Tuning a minibinder against the co-chaperonin GroES

The target is GroES from Coprobacillaceae: MLKPLNKNIVLKKEEVENKTASGIILTTETKSLPTVGEVVAVGPQCENDLKEKDRVVFKEYSGTKVKLDGVEYIVIDEKDVLACIE

The starting design is a minibinder of 67 residues: SNNEPFTFFDAMWYALRNFRRSKSGRLRMAILETFGNVAEMLGISVPELIREIEEYRAERERRAAQQ

Here is the predicted structure of the unmutated complex.
Amino acid sequence: MLKPLNKNIVLKKEEVENKTASGIILTTETKSLPTVGEVVAVGPQCENDLKEKDRVVFKEYSGTKVKLDGVEYIVIDEKDVLACIE
Amino acid sequence: SNNEPFTFFDAMWYALRNFRRSKSGRLRMAILETFGNVAEMLGISVPELIREIEEYRAERERRAAQQ
Repeated sequence: MLKPLNKNIVLKKEEVENKTASGIILTTETKSLPTVGEVVAVGPQCENDLKEKDRVVFKEYSGTKVKLDGVEYIVIDEKDVLACIE
Repeated sequence: SNNEPFTFFDAMWYALRNFRRSKSGRLRMAILETFGNVAEMLGISVPELIREIEEYRAERERRAAQQ
């Protein structure tokens, strides 16, 4: 079980389609795109009002992938969270 | 309707909404930087990217309202 320190959060990445209204413009080569994750844990110094099960838009390249007990998580600084999905 | 998949432009729409609502300079700069990077990859300007995102979202909302 991951317990983030400082201002980090633990996310579980969600699947997002790389598709625009006119079709698929973006490929896997566009990894700098924002993507979506579910908050699993929030670090003790985080200032955003994030909580478990919140869905967030974040910068994909900013996170560090961590695999624990066969589950893949992303640890990211809260500054790289761009929005909450309500 | 919740039948449509969540797409990249939906994620960008939420980022755009948060940019407009937030007074945090750091957050606003992070979102603008992301939009600049995406616009560059698509070969369009940031204002045009924003217009595309808004049009996409409006279309999605129109489809949901017709069900």

The site on GroES combines hydrophobic strand residues, including Pro34, Val36, Val57, Leu82 and Ile85, with a long loop running through Glu17 and Leu33 and the acidic terminal Glu86. The binder has three helices and meets this surface mainly with its N-terminal loop and first two helices. All structures and effects described here come from computational prediction, and none has been confirmed by experiment.

1. What does F6M, in the binder's N-terminal loop, do to the starting design? Predicted binding is essentially unchanged. Like Phe6, the methionine rests against target Val16, Val36 and Ile85 and shares a backbone hydrogen bond with target Glu17. A flexible hydrophobic chain seems able to stand in for the ring, but the start remains the running best.

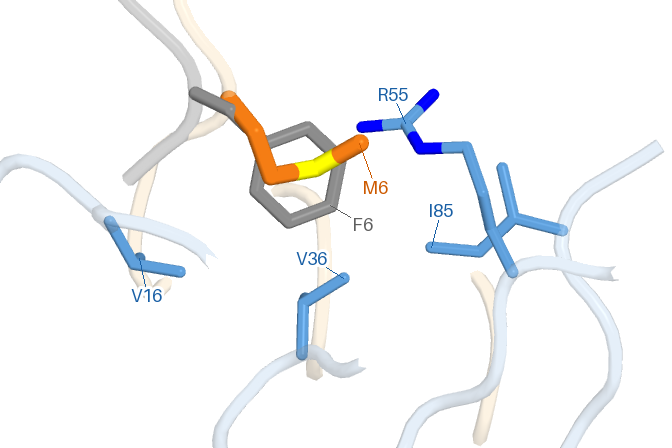
F6M is shown with the old side chain in gray, the new one in orange, and target Val16, Val36, Arg55 and Ile85 in blue. Only one of the repeated predictions is pictured each time, with dashes for its possible hydrogen bonds; a bond that most other predictions lack is treated as absent in the text.

2. How does T34Q, which lengthens a polar side chain in helix 2, fare? It is predicted to strengthen binding. Threonine touches target Pro34 and Leu82. Glutamine keeps these contacts, reaches target Ser32, Leu33 and Lys59, and hydrogen-bonds to that serine. Nearby, binder Asn37 gains a hydrogen bond to the target's Ser32 backbone and binder Glu40 a salt bridge with target Lys31, although binder Phe8 and Met41 lose some packing. The longer amide probably helps secure the target loop. T34Q joins the running best.

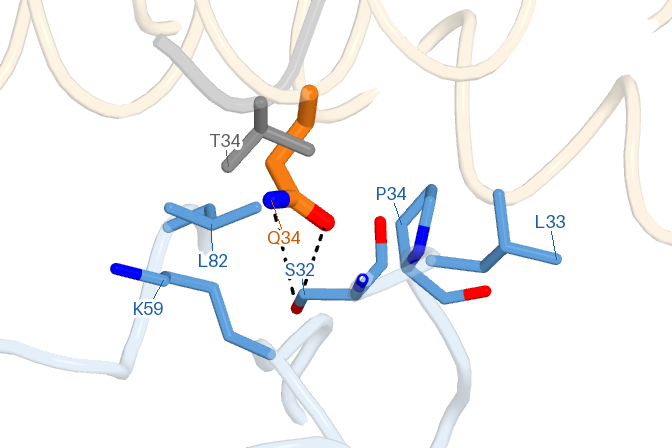
T34Q is shown with target Ser32, Leu33, Pro34, Lys59 and Leu82.

3. What follows from F6I/Q34T, which branches the loop side chain and restores threonine? The predicted effect is negative. Binder Ile6 touches target Arg55 in place of Val36 and Ile85 and makes a backbone hydrogen bond to target Glu17. Meanwhile, the polar links to target Ser32 and Lys31 disappear. Undoing trial 2 could account for the decline, so the isoleucine's share is unknown. Neither mutation is kept.

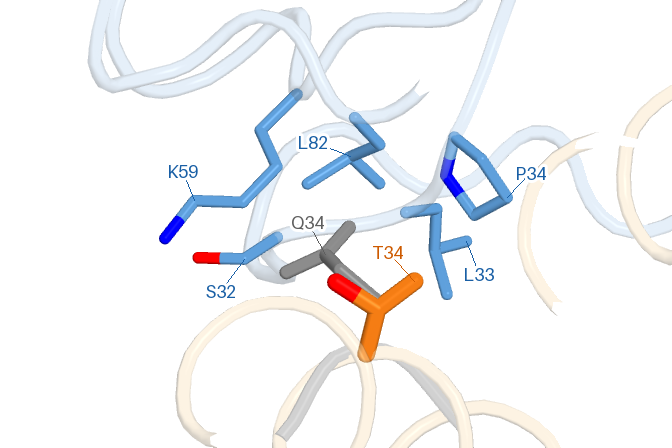
Q34T appears beside target Ser32, Leu33, Pro34, Lys59 and Leu82.

4. How does the design respond to F6W/V38F, which enlarges side chains in the loop and helix 2? The pair is predicted to weaken binding greatly and is dropped. In the running best, Phe6 lies against target Val36 and Ile85, and Val38 against target Pro34. The variant cannot be placed reliably on the target, so crowding is plausible but no contacts demonstrate it.

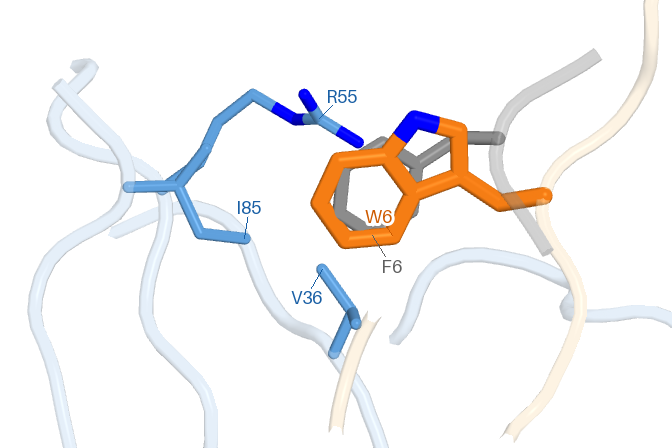
F6W is drawn with target Val36, Arg55 and Ile85.

5. What is the effect of T7R/F9L, where the loop enters helix 1? The predicted effect is neutral, and the running best stands. Binder Arg7 leans on target Glu17 as threonine does, without forming a salt bridge. Binder Leu9 only grazes target Ala21, whereas Phe9 covers target Thr20 and Ala21. A new contact between binder Met12 and target Pro34 may offset that loss.

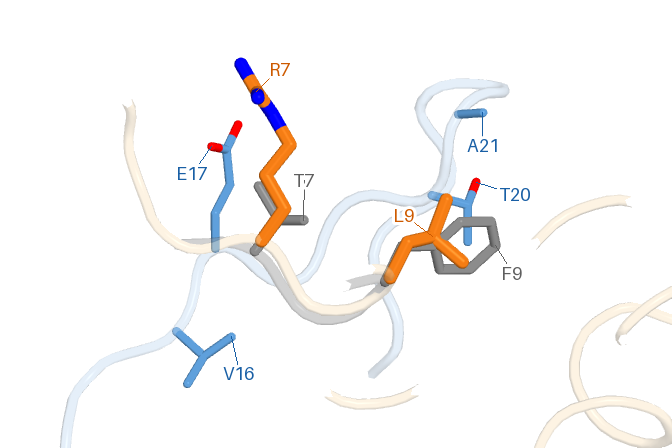
T7R/F9L is shown with target Val16, Glu17, Thr20 and Ala21.

6. What happens with A11F/E33Q, in helices 1 and 2? The predicted effect is strongly negative, and both mutations are discarded. Binder Ala11 sits against target Val57, while binder Glu33 hardly reaches target Lys59. No dependable arrangement emerges for the variant. A ring may not fit in the alanine's space, but this pair cannot establish that.

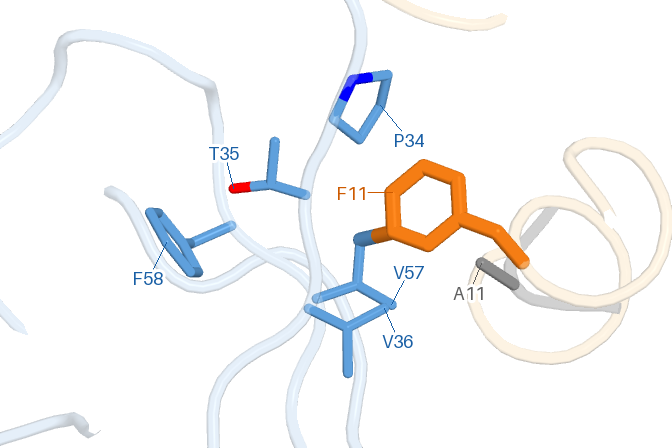
A11F appears with target Pro34, Thr35, Val36, Val57 and Phe58.

7. What does T7H, in the N-terminal loop, bring? The predicted effect is positive. Histidine preserves threonine's contact with target Glu17 and adds a hydrogen bond to the backbone of target Lys19. Binder Leu42 also comes to touch target Ile24. The imidazole seems to suit this loop by offering both a flat packing surface and a hydrogen-bonding nitrogen. The running best now carries T7H/T34Q.

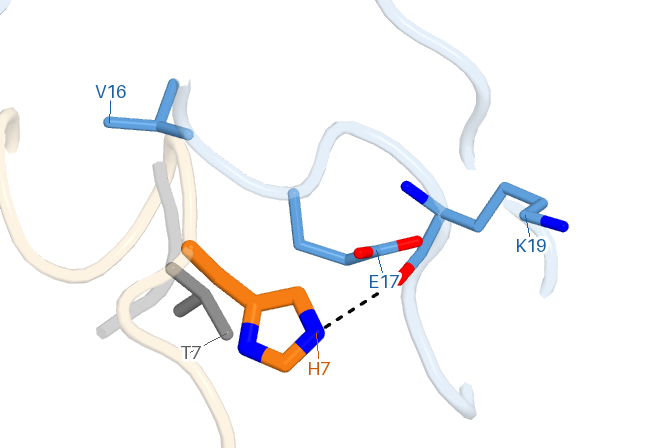
T7H is drawn beside target Val16, Glu17 and Lys19.

8. How does V38Y, in helix 2, compare with the running best? It is predicted to weaken binding sharply. Tyrosine extends valine's contact with target Pro34 to Ser32 and Leu33 and hydrogen-bonds to the serine's backbone. However, binder Asn37 loses its own bond to that backbone, binder Gln34 leaves target Pro34, and binder Leu42 leaves target Ile24. The large ring apparently makes its contacts at its neighbours' expense, so Val38 stays.

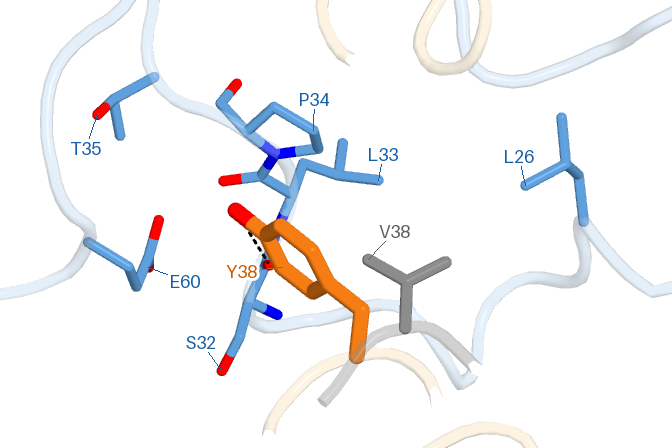
V38Y is shown among target Leu26, Ser32, Leu33, Pro34, Thr35 and Glu60.

9. What comes of F8L/Y14F, which trims side chains in helix 1? Predicted binding stays about level, and the pair is not adopted. Binder Leu8 retains the backbone bond to target Glu17 and packing with target Leu26 and Pro34, but loses Leu33. Binder Phe14 still meets target Ile85 but lacks the hydroxyl that bonds to the target's Glu86 backbone. These losses are either inexpensive or balanced, perhaps by binder Met12 reaching target Pro34.

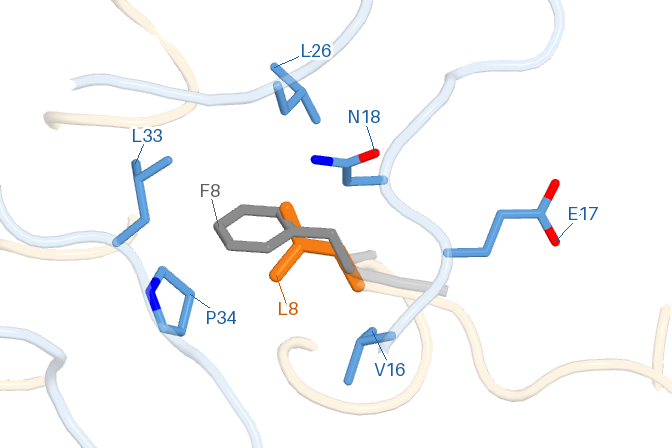
F8L appears with target Val16, Glu17, Asn18, Leu26, Leu33 and Pro34.

10. What does N18W, an exchange of amide for indole in helix 1, do? It has a large negative predicted effect. Binder Asn18 hydrogen-bonds to the backbone of target Leu82 and touches Ala83. Tryptophan spreads over target Leu82, Ala83 and Cys84 but forfeits the bond. This strand backbone probably needs a small polar partner more than extra hydrophobic cover, and the asparagine is retained.

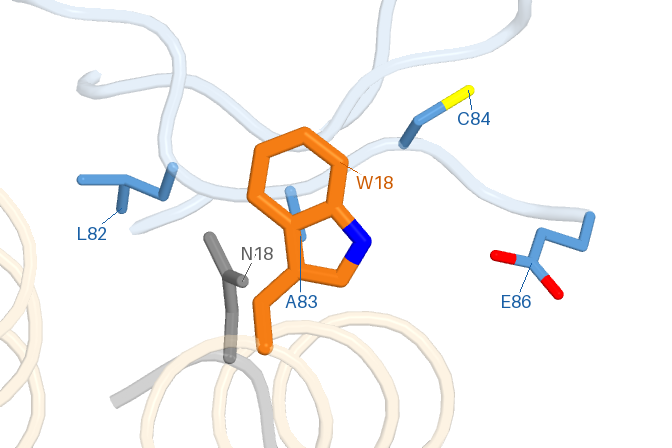
N18W is drawn with target Leu82, Ala83, Cys84 and Glu86.

11. How does A30L/N37Y, within helix 2, turn out? It is predicted to weaken binding substantially and is set aside. Binder Leu30, like alanine, only skims the target near Leu82. Binder Tyr37 touches and hydrogen-bonds to target Ser32, replacing asparagine's bond to that residue's backbone and its contact with target Lys31. Despite gains elsewhere, binder Met41 and Leu42 lose target Leu26 and Ile24, respectively. A disturbed fit along the target loop may be responsible, though neither mutation is isolated.

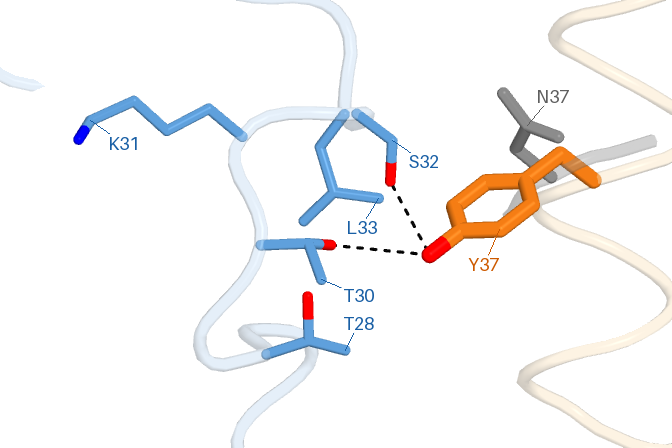
N37Y is shown beside target Thr28, Thr30, Lys31, Ser32 and Leu33.

12. What happens when R21W replaces a charged side chain in helix 1 with an aromatic one? The predicted effect is negative. Binder Arg21 forms a salt bridge with target Glu86, whereas tryptophan finds no lasting partner. Losing the charge pair is the likely cost, and the running best keeps arginine.

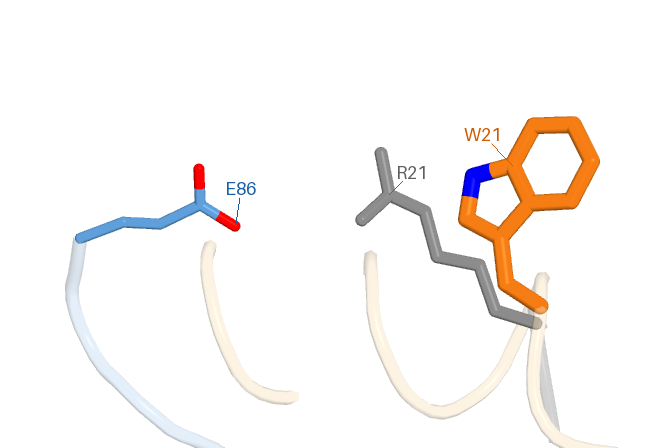
R21W appears with target Glu86.

13. How does H7Y/R26Y, placing tyrosines in the loop and helix 2, fare? It is predicted to weaken binding and is not kept. Binder Tyr7 rests on target Lys19 but lacks histidine's hydrogen bond there and its contact with target Glu17. Binder Phe6 also loses its backbone bond to that glutamate. Binder Tyr26 still touches target Lys79, now without a like charge, so the loop mutation is the likelier cause.

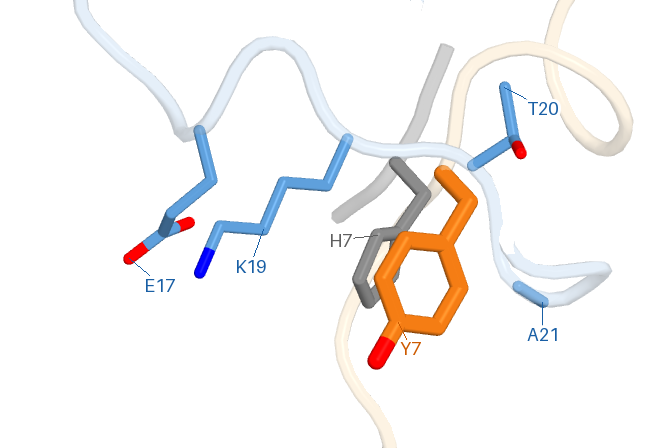
H7Y is drawn with target Glu17, Lys19, Thr20 and Ala21.

14. What about H7N, a smaller polar residue in the same loop position? Its predicted effect is negative. Asparagine preserves the hydrogen bond to the target's Lys19 backbone but gives up packing against target Glu17, and new contacts elsewhere do not compensate. Histidine stays, and its advantage seems to lie in providing the bond and the packing together.

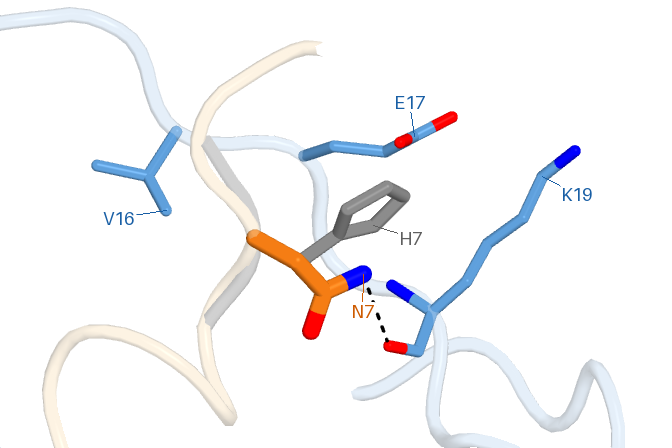
H7N is shown with target Val16, Glu17 and Lys19.

15. What results from Y14K/A15Y, at adjacent positions in helix 1? The pair is predicted to weaken binding severely and is rejected. Binder Tyr14 lies on target Ile85 and bonds to the Glu86 backbone, while binder Ala15 just brushes target Ala83. The variant's placement is too uncertain to reveal new contacts. Lost aromatic packing, excess bulk or both could be involved.

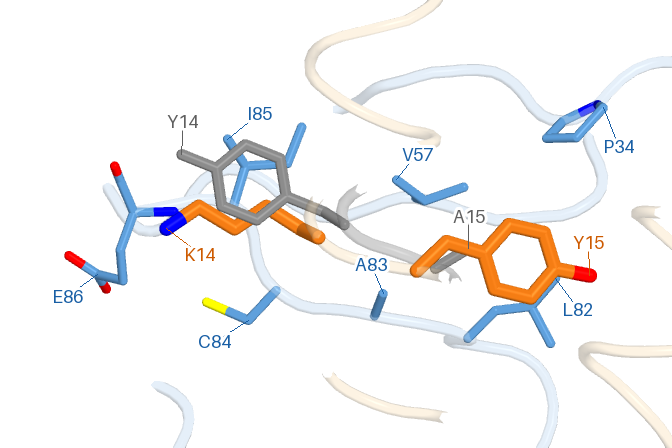
Y14K/A15Y appears with target Pro34, Val57 and Leu82 through Glu86.

16. How does F6Y/A30M, in the loop and helix 2, affect the design? The predicted effect is negative, leaving the running best in place. Binder Tyr6 keeps phenylalanine's contacts and adds target Val16. Binder Met30 settles against target Asp80 and Leu82, where alanine makes only glancing contact with the leucine. These contacts do not explain the decline.

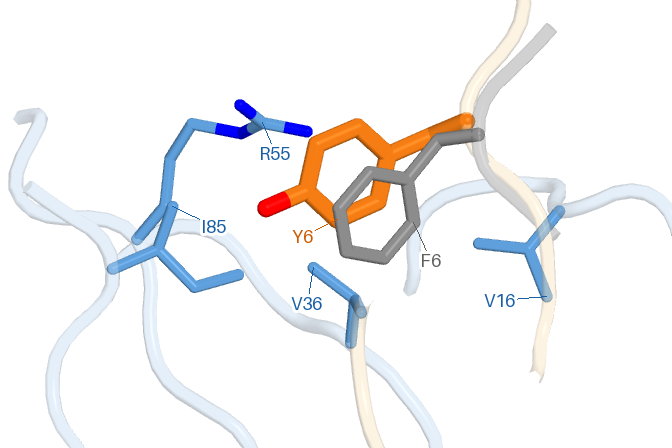
F6Y is drawn beside target Val16, Val36, Arg55 and Ile85.

17. What does A15L/R26A, enlarging a helix 1 residue and shortening one in helix 2, produce? It is predicted to strengthen binding. Where alanine scarcely meets target Ala83, binder Leu15 reaches target Pro34, Val57 and Leu82. Binder Ala26 has no persistent contact, which removes a positive charge from beside target Lys79. Loop packing also shifts, with target Ile25 gaining partners as Ile24 and Leu26 lose some. Better hydrophobic filling and reduced repulsion may both contribute, and both mutations enter the running best.

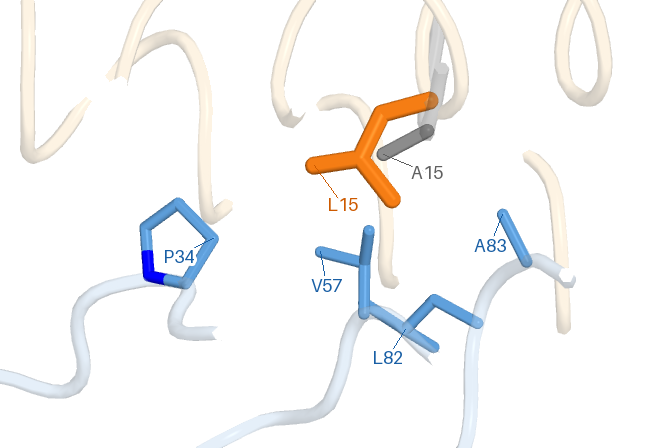
A15L is shown among target Pro34, Val57, Leu82 and Ala83.

18. What is the result of A11F/N37Q, in helices 1 and 2? The predicted effect is strongly negative, and neither mutation is carried forward. Beforehand, binder Ala11 meets target Val57, and binder Asn37 touches target Lys31 and bonds to the Ser32 backbone. Afterwards, there is no trustworthy model of the complex. The shared mutation with trial 6 casts suspicion on A11F, though it is never tested alone.

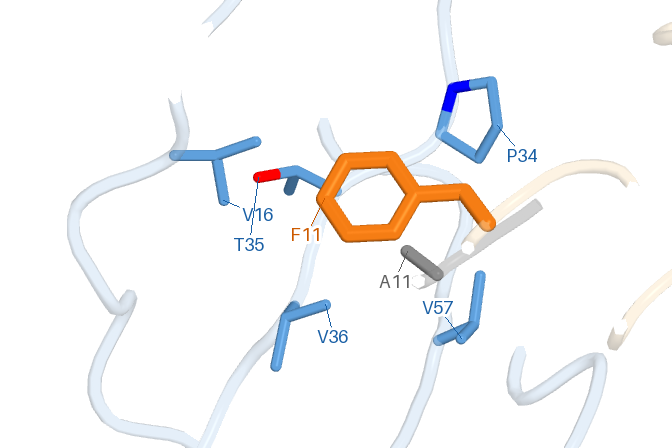
A11F appears with target Val16, Pro34, Thr35, Val36 and Val57.

The best design overall comes from trial 17, carries T7H/A15L/R26A/T34Q, and is predicted to bind far more strongly than the start: SNNEPFHFFDAMWYLLRNFRRSKSGALRMAILEQFGNVAEMLGISVPELIREIEEYRAERERRAAQQ

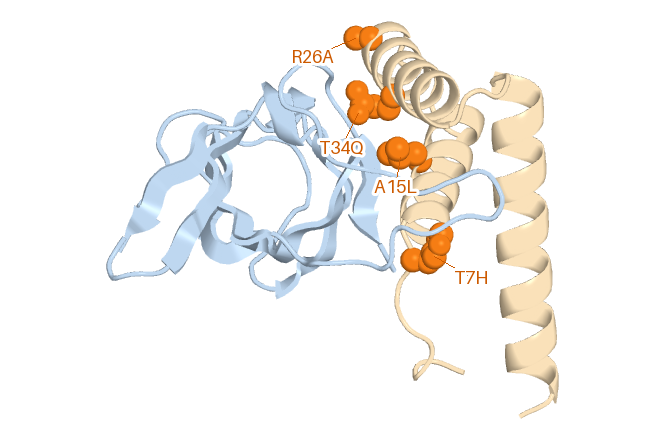
The whole final complex has the target in pale blue and the binder in pale orange, with side chains that differ from the start as orange spheres.

The predictions favor a binder that covers the target's hydrophobic strands with moderately sized side chains. Binder Ala11, Leu15, Leu27, Ile31 and Val38 together cover target Pro34, Val57 and Leu82. Near target Ile85, binder position 6 accepts phenylalanine or methionine, and position 14 appears content with tyrosine or phenylalanine. Binder Phe8, Met41 and Leu42 supply hydrophobic contact with the long target loop.

Around this packing, the predictions favor well-placed polar groups on the binder: histidine at 7 for target Glu17 and Lys19, asparagine at 18 for the target's Leu82 backbone, and glutamine at 34 with asparagine at 37 for target Ser32. The backbone at binder positions 6 and 8 pairs with target Glu17. Charges are complementary, with binder Glu40 facing target Lys31 and binder Arg17 facing target Glu86. Arginine is also preferred to tryptophan at binder position 21, although its salt bridge is not seen in the final complex.

The predictions disfavor large aromatics at binder positions 18 and 38, even when they touch more of the target. Evidence from paired mutations suggests the same caution at 11, 15 and 37, and avoiding a positive charge beside target Lys79.